The target is a winged helix-turn-helix domain-containing protein from Streptosporangiaceae.

Target sequence: MIKFDPEPERPVWIQVMEIIRGRIQDGTYPPRAKIPSLTRIAQEFEVGLNTARHVVDDLAEQGLVRPVRSMGTFVVPVEDRPSPS

Starting antibody Fv, with heavy (HC) and light (LC) chains each numbered sequentially: VH: QVQLVQSGAEVKKPGASVKVSCKASGYNITKYNLHWVRQAPGQGLEWMGTIAVRYGFTNYAQKFQGRVSMTRDTSTSTVYMELSSLRYEDTAVYYCAREEDSSGYYDYYDFGVALEYWGQGTLVTVSS VL: QSVLTQPASVSGSPGQSITISCTGTSSDVGKINYVSWYQQHPGKAPKLMIYEVSKRASGVSSRFSGSKSGNTASLTISGLQAEDEADYYCFSSVSDTLKVFGGGTKLTVL

Modelled complex:
């Protein structure tokens, strides 16, 4: 497993977001499957829960995930993602 | 007034499947998660899974992975639970129950789950 | 496997108080933060009594109270009455894929 080693000149949360987005795009987290919980994200990337939440909120704004109360955060099916405008 | 009305009792043979319906009234079903809970005769309550009715996302108890399917039809305000490869030990009353809405984190230990509204139960008997 | 452990039965006399415990068995799997309690009379669906550890559901008597200390939640029934005779279950969302009822406690009113 490759440890996260962030670049010092870019915000950490953006780098974590980019990694998780890449995993969504390459199918590591397939459509309708869950991404790791906020706690698991915080643990993997050695960040606080607020940073992990910021990452998930940003991915949700991009239309890539849907956080669902008490169930976790789900990858949006490709057909339900925003179209390029 | 919130109501959850379930389909009638079923008798099935081992190896068959059963599909139980839960029709909701008195609220917008897309705003709440719905749970399925079963109870074998003389036994306790057993959680089977949850469906996020708005999106159709599901979480299943590990015991039922591969045998249970929860779906919904929002146009008829109905949620379904299908259990396949039935065994004698699947004989039980199956309940649908609505999760109350509350805010919180998505993490596993921060959720207060409360099941205030329950269906009347559906007896499924598995016999040869 | 880690579960919520309840006593199989408890008993009390009319007018007395009784307490039903619900204990998680592990800090990872059996850890409880929020608990709800359900009463079930024979042949009926469960009824929510207490949610979020200590909040009473609508229409539930103030004789029912809930509390938590460490990894043990408790349901206390004061002024015990004959109609309190029922099965009682605790319920906790341990994780997004592990939601668990306790094994249940039969309350007998003598």
């Amino acid at each position: 497993m490759i440890k996260f080693d962030p670049e010092p000149e870019r915000p950490v949360w953006i780098q974590v977001m980019e990694i998780i987005r890449g995993r969504i795009q390459d199918g590591t987290y397939p459509p309708r499957a869950k991404i790791p919980s906020l706690t698991r994200i915080a643990q993997e990337f050695e960040v606080g829960l607020n940073t992990a939440r910021h990452v998930v909120d940003d991915l949700a704004e991009q239309g890539l995930v849907r956080p669902v109360r008490s169930m976790g955060t789900f990858v949006v099916p490709v057909e339900d993602r925003p179209s390029p405008s | 007034q919130v109501q959850l009305v379930q389909s009638g009792a079923e008798v099935k043979k081992p190896g068959a499947s059963v599909k139980v319906s839960c029709k909701a009234s008195g609220y917008n079903i897309t705003k709440y998660n719905l749970h399925w809970v079963r109870q074998a005769p003389g036994q306790g309550l057993e959680w089977m899974g949850t469906i996020a009715v708005r999106y159709g996302f599901t979480n299943y108890a590990q015991k039922f992975q591969g045998r249970v399917s929860m779906t919904r039809d929002t146009s008829t305000s109905t949620v379904y639970m299908e259990l396949s490869s039935l065994r004698y030990e699947d004989t039980a009353v199956y309940y649908c129950a609505r999760e109350e809405d509350s805010s919180g984190y998505y993490d596993y230990y921060d959720f207060g789950v409360a099941l205030e509204y329950w269906g009347q139960g559906t007896l499924v008997t598995v016999s040869s | 496997q880690s579960v919520l452990t309840q006593p199989a039965s408890v008993s009390g006399s009319p007018g007395q108080s009784i307490t039903i415990s619900c204990t998680g068995t592990s800090s990872d799997v059996g850890k409880i933060n929020y608990v709800s309690w359900y009463q079930q009379h024979p042949g009926k669906a469960p009824k929510l009594m207490i949610y979020e550890v200590s909040k009473r559901a609508s229409g539930v008597s103030s004789r029912f109270s809930g509390s938590k200390s460490g990894n043990t939640a408790s349901l206390t029934i004061s002024g015990l009455q004959a109609e309190d005779e029922a099965d009682y279950y605790c319920f906790s969302s341990v994780s997004d894929t592990l939601k668990v009822f306790g094994g249940g406690t039969k309350l007998t009113v003598l």

All structures and outcomes here are computer predictions, and none was measured.

## Round 1

Q: HC Tyr55 rests against target Arg66, HC Phe111 against target Arg69, and LC Asp96 against target Met71. What do HC p.Tyr55Ser, HC p.Phe111Trp and LC p.Asp96Thr do together?

A: They are predicted to weaken binding greatly, so the starting design remains the parent, the best so far. The model cannot place the variant reliably. Lost aromatic surface at HC 55 or crowding at HC 111 could be responsible.

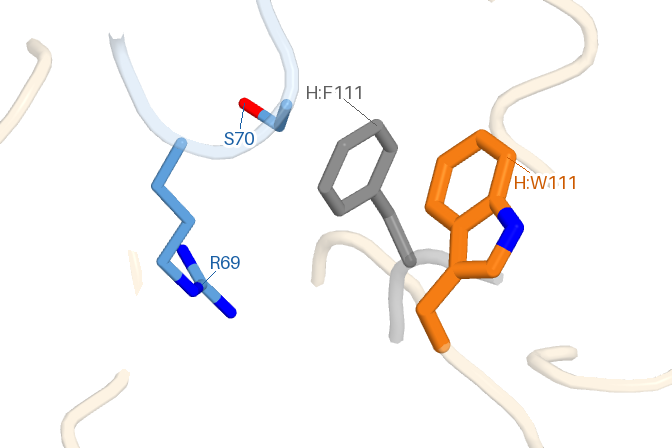
HC p.Phe111Trp near target Arg69 and Ser70 in the parent's pose, with the old side chain gray, the new one orange and the target blue. Only one of the repeated predictions is pictured each time, with dashes for its possible hydrogen bonds; only those that persist from model to model count as bonds in the text.

## Round 2

Q: In CDR-H3, HC Glu99 forms a salt bridge with target Arg69 and a hydrogen bond with Ser70. HC Thr58 grazes target Met71 and Phe74, and HC Asp107 grazes target Leu38. What follows from HC p.Thr58Glu, p.Glu99Arg and p.Asp107Phe?

A: Computed binding goes down sharply, and the parent stays. No dependable pose emerges. A positive charge facing target Arg69 is a plausible cause, though untested alone.

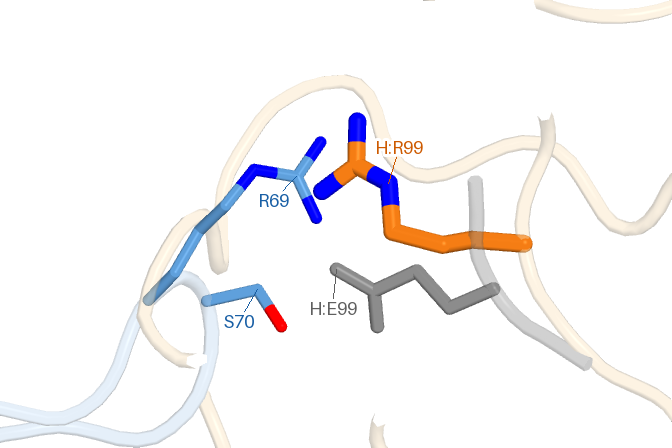
HC p.Glu99Arg near target Arg69 and Ser70, in the parent's pose.

## Round 3

Q: What if HC p.Glu99Phe alone replaces that partner of target Arg69 and Ser70?

A: This is expected to hurt and is dropped. The pose is uncertain, but phenylalanine, like arginine, is bulkier and lacks the carboxylate that probably suits this polar spot.

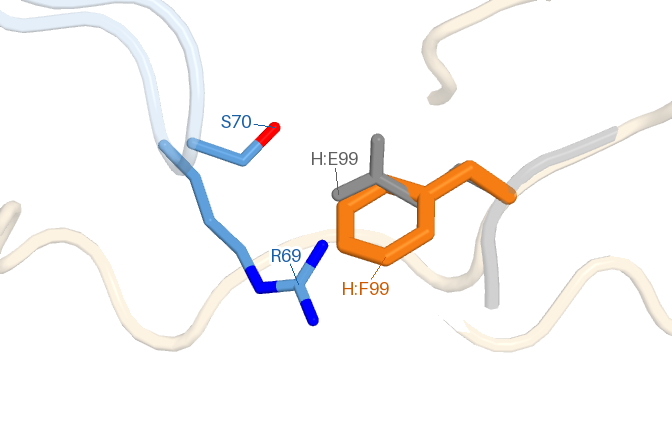
HC p.Glu99Phe near target Arg69 and Ser70, in the parent's pose.

## Round 4

Q: HC Asn33, in CDR-H1, hydrogen-bonds to target Ser70 and the backbone of Arg69. How does HC p.Asn33Arg fare?

A: The variant is less likely to bind, by the model, and is set aside. Its contacts are unresolved, but a longer side chain may overshoot partners that the compact amide reaches neatly.

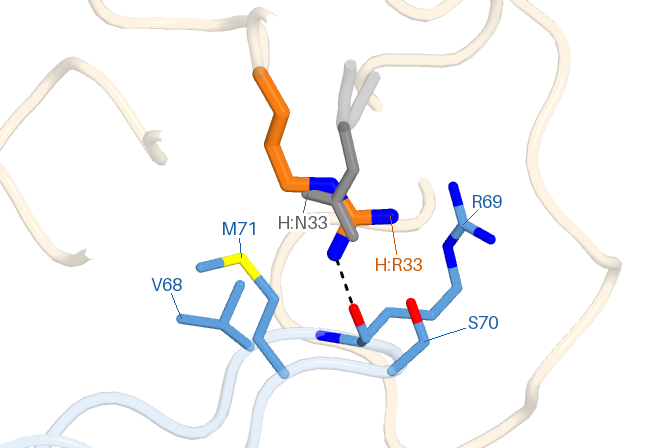
HC p.Asn33Arg with target Val68 through Met71.

## Round 5

Q: HC Tyr55 contacts target Arg66, while HC Phe111 and the backbone of HC Gly112 engage target Arg69. What comes of HC p.Tyr55Arg, p.Phe111Trp and p.Gly112Tyr?

A: The set is predicted to be strongly deleterious and is discarded, with no trustworthy pose. As in round 1, HC 55 loses its ring and HC 111 grows, so the two effects cannot be separated.

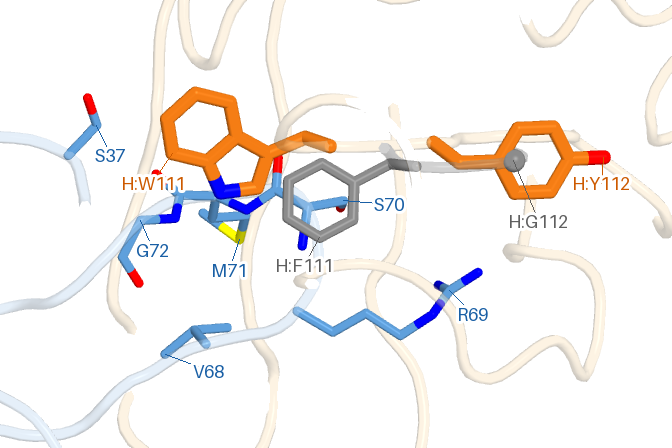
HC p.Phe111Trp and p.Gly112Tyr near target Ser37 and Val68 through Gly72, in the parent's pose.

## Round 6

Q: HC Thr50, in CDR-H2, lies against target Met71. HC Thr58 brushes target Met71 and Phe74, and LC Thr97 brushes target Lys34. Do HC p.Thr50Leu, HC p.Thr58Phe and LC p.Thr97Asn help or hurt?

A: They are expected to hurt badly, leaving the parent unchanged. The model finds no clear arrangement. Larger side chains may crowd the space that target Met71 occupies.

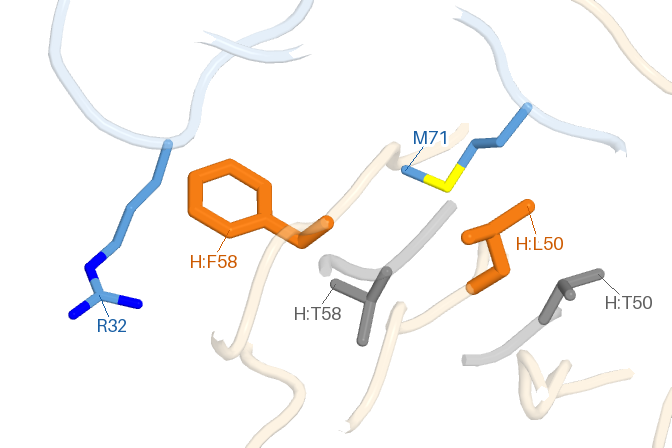
HC p.Thr50Leu and p.Thr58Phe with target Arg32 and Met71.

## Round 7

Q: HC p.Thr50Leu and p.Thr58Trp change the same two neighbours of target Met71, and HC p.Asp107Ser alters a faint contact with target Leu38. What is the result?

A: Computed binding again goes down steeply, and the set is dropped. Without a reliable pose, crowding around target Met71 remains only a suspicion shared with round 6.

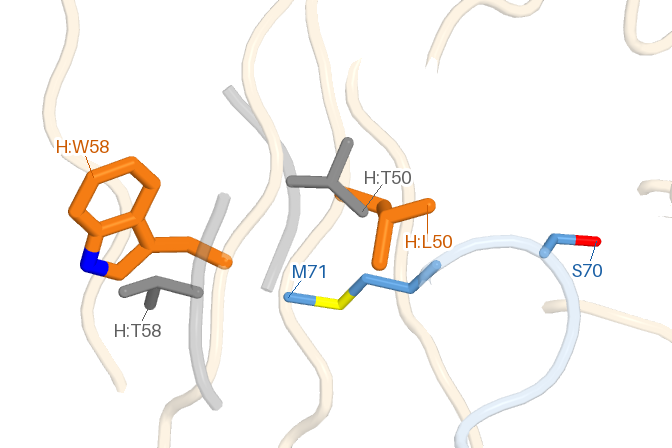
HC p.Thr58Trp and p.Thr50Leu with target Ser70 and Met71.

## Round 8

Q: HC Ala52 touches target Met71, HC Tyr108 has no lasting target contact, and HC Phe111 leans on target Arg69. What happens with HC p.Ala52Asp, p.Tyr108Pro and p.Phe111Ile?

A: The three are predicted to strengthen binding, and the variant becomes the parent. HC Asp52 contacts target Val68 and Met71. HC Pro108 sits against target Pro67 and makes a backbone-to-backbone hydrogen bond with Arg69, while HC Ile111 only skims target Ser70.

The salt bridge to target Arg69 passes from HC Glu99 to HC Glu100, and HC Tyr109 gains contact with target Val56 and a hydrogen bond to Asp57. Proline restricts the backbone and may favor this arrangement of CDR-H3, but no substitution is isolated.

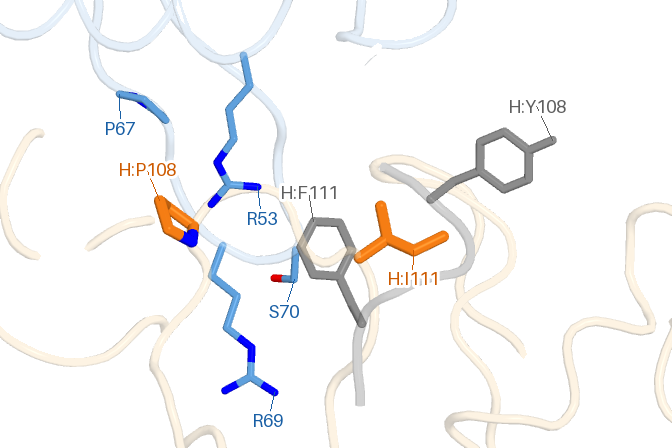
HC p.Tyr108Pro and p.Phe111Ile near target Arg53, Pro67, Arg69 and Ser70, with the old binder overlaid on the new pose.

## Round 9

Q: HC Gly112 hydrogen-bonds to target Arg69 through its backbone. What does HC p.Gly112His do?

A: It is predicted to be beneficial and is carried forward. The histidine loses that bond and makes only marginal contact with target Arg69 and Ser70, while HC Tyr109 gains a hydrogen bond to the backbone of target Asp57. The benefit may be indirect, through the shape of the loop.

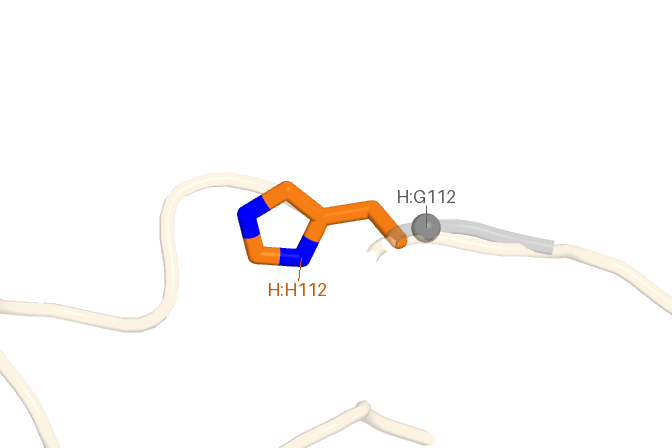
HC p.Gly112His, with no target residue close enough to draw.

## Round 10

Q: HC Tyr109 now covers target Leu38, Arg53, Val56, Asp57 and Pro67. HC Ile111 skims target Ser70, and LC Asp96 pairs with target Lys34 and touches Met71. How do HC p.Tyr109Gly, HC p.Ile111Asn and LC p.Asp96Asn fare?

A: By the model, this variant is far less likely to bind, so the parent stands. No pose is well defined. Removing both a broadly engaged ring and a salt-bridging charge probably costs too much.

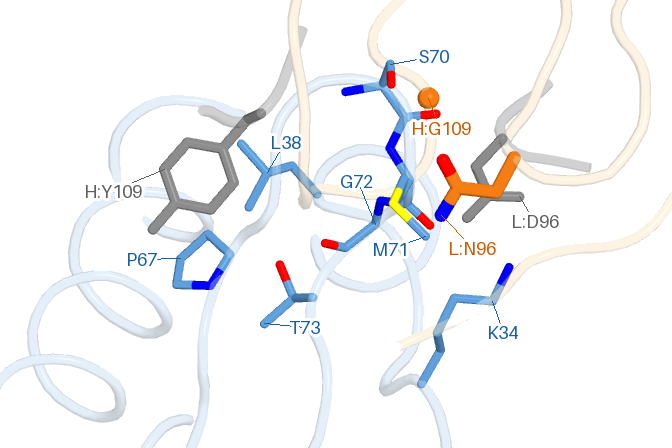
HC p.Tyr109Gly and LC p.Asp96Asn near target Lys34, Leu38, Pro67 and Met71, in the parent's pose.

## Round 11

Q: HC Asp107 forms a salt bridge with target Arg53. HC Pro108 touches target Pro67, and HC Pro108 and Asp110 bond backbone-to-backbone with target Arg69 and Ser70, respectively. What follows HC p.Asp107Tyr, p.Pro108Ala and p.Asp110His?

A: They are predicted to weaken binding greatly and are not kept. HC Tyr107 takes up the patch that HC Tyr109 covers in the parent, suggesting that the loop slips. HC Ala108 merely grazes target Ser70, and HC His110 loses steady contact.

HC Ile111 and His112 gain contacts with target Arg69, but these apparently cannot offset the losses. Both backbone bonds go, along with the salt bridges from HC 107 and HC Glu100 and hydrogen bonds from HC Asn33 and Gly56.

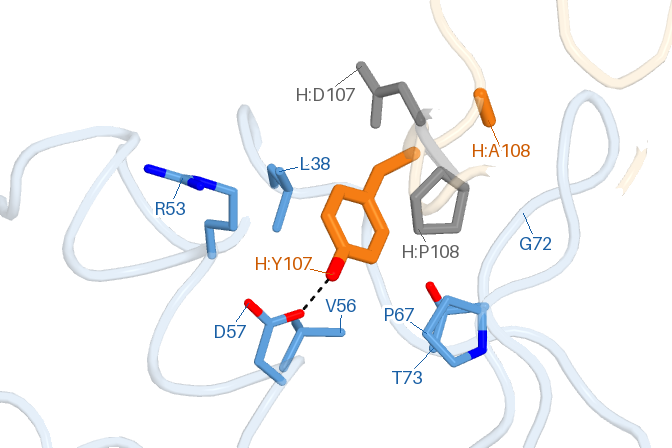
HC p.Asp107Tyr and p.Pro108Ala near target Leu38, Arg53, Val56, Asp57 and Pro67, with the old binder overlaid on the new pose.

## Round 12

Q: HC Val113 rests on target Ser70, LC Asn33 has no stable target contact, and LC Thr97, in CDR-L3, brushes target Lys34. What do HC p.Val113Ala, LC p.Asn33Asp and LC p.Thr97Asp do?

A: Computed binding goes up, and all three enter the parent. LC Asp97 forms a salt bridge with target Lys34, HC Ala113 keeps only slight contact with target Ser70, and LC Asp33 stays unengaged. Target Met71 gains contact with HC Asn33 and loses it with LC Asp96. The new charge pair is a likely contributor, though it is not tested separately.

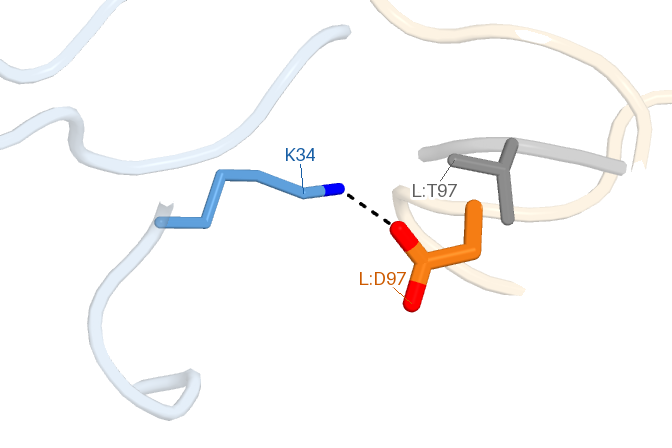
LC p.Thr97Asp with target Lys34.

## Round 13

Q: HC Asn33 engages target Arg69, Ser70 and Met71, and the HC Gly56 backbone bonds to target Arg32. HC Asp110 now has a salt bridge to target Arg69 besides its backbone bond to Ser70. What about HC p.Asn33Tyr, p.Gly56Ala and p.Asp110Gly?

A: These are expected to hurt severely and are discarded. The binding mode is unclear. Tyrosine, like arginine earlier, may be too large at HC 33, and glycine at HC 110 cannot pair with a charge.

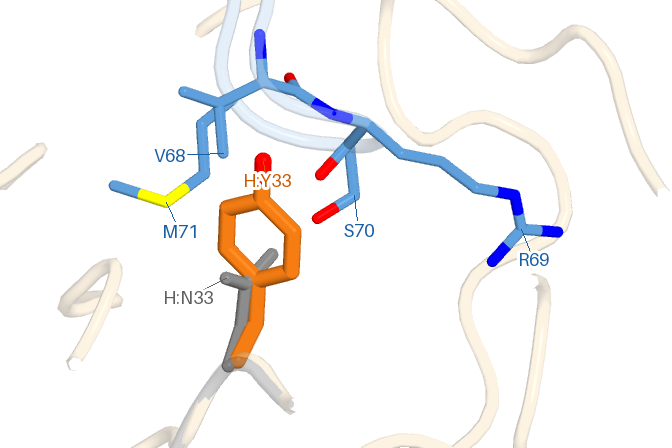
HC p.Asn33Tyr near target Val68 through Met71, in the parent's pose.

## Round 14

Q: HC Phe57 nestles against target Arg32, Arg66 and Phe74. HC Asn59 hydrogen-bonds to target Lys34 and the Met71 backbone, and HC Asp110 holds target Arg69 and Ser70. How do HC p.Phe57Lys, p.Asn59Leu and p.Asp110Ser change things?

A: The prediction is strongly deleterious, so the parent is retained. No credible pose results, but each change could plausibly contribute. Lysine brings positive charge near two arginines, leucine's side chain cannot hydrogen-bond, and serine cannot form a salt bridge.

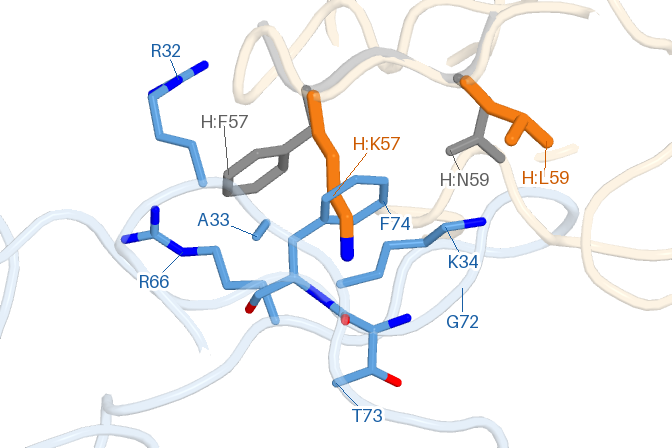
HC p.Phe57Lys and p.Asn59Leu near target Arg32, Lys34, Arg66 and Phe74, in the parent's pose.

## Round 15

Q: HC Tyr109 spans target Leu38, Arg53, Val56, Asp57 and Pro67, hydrogen-bonding to Asp57 and its backbone. What does HC p.Tyr109Val do alone?

A: Computed binding goes down sharply, and the tyrosine stays. Valine reaches only target Leu38. HC Asn59 lets go of target Met71, and HC Pro108 loses its bond to target Arg69. New contacts form between HC Pro108 and target Leu38, and between LC Asp96 and target Arg40. Valine, like glycine, lacks the ring and hydroxyl that seem to anchor the loop.

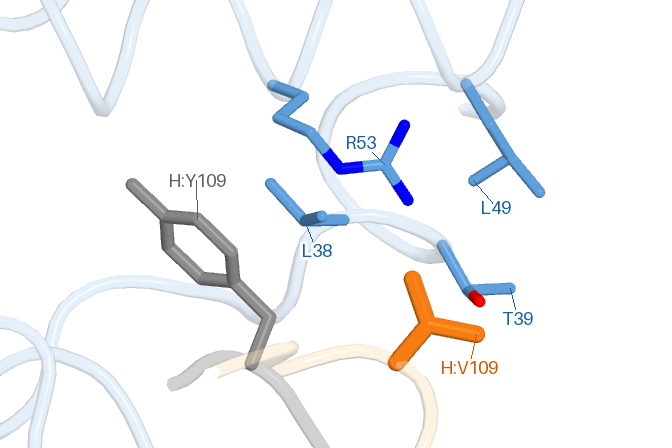
HC p.Tyr109Val near target Leu38, Thr39, Leu49 and Arg53, with the old binder overlaid on the new pose.

## The resulting design

The best design comes from round 12 and combines the substitutions of rounds 8, 9 and 12. It is predicted to bind far better than the starting antibody, and its interface is modelled with confidence.

Final sequence: VH: QVQLVQSGAEVKKPGASVKVSCKASGYNITKYNLHWVRQAPGQGLEWMGTIDVRYGFTNYAQKFQGRVSMTRDTSTSTVYMELSSLRYEDTAVYYCAREEDSSGYYDPYDIHAALEYWGQGTLVTVSS VL: QSVLTQPASVSGSPGQSITISCTGTSSDVGKIDYVSWYQQHPGKAPKLMIYEVSKRASGVSSRFSGSKSGNTASLTISGLQAEDEADYYCFSSVSDDLKVFGGGTKLTVL

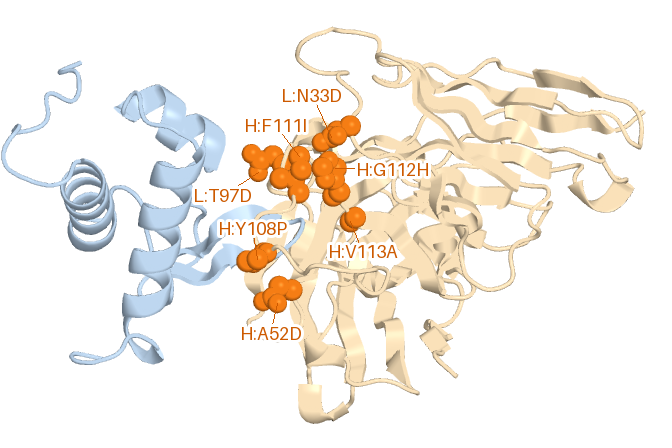
The final complex, with the target pale blue, the binder pale orange and side chains that differ from the start as orange spheres.

## What the target wants

The predictions favor acidic partners for the target's basic residues: HC Glu100 and Asp110 for Arg69, HC Asp107 for Arg53, and LC Asp97 for Lys34. They favor hydrogen bonds to the target's Arg69–Met71 loop from HC Asn33, Asn59 and Glu99, from LC Lys99, and from the backbones of HC Pro108 and Asp110.

Aromatic rings suit two places. HC Tyr109 covers the target's largely helical patch around Val56 and Asp57, while HC Tyr55 and Phe57 lie by target Arg32 and Arg66.

The clearest changes to avoid, each tested alone, are valine at HC 109, arginine at HC 33 and phenylalanine at HC 99. Combined substitutions also argue, less firmly, against bulk around target Met71, new positive charges near the target's arginines, and removal of the CDR-H3 acids.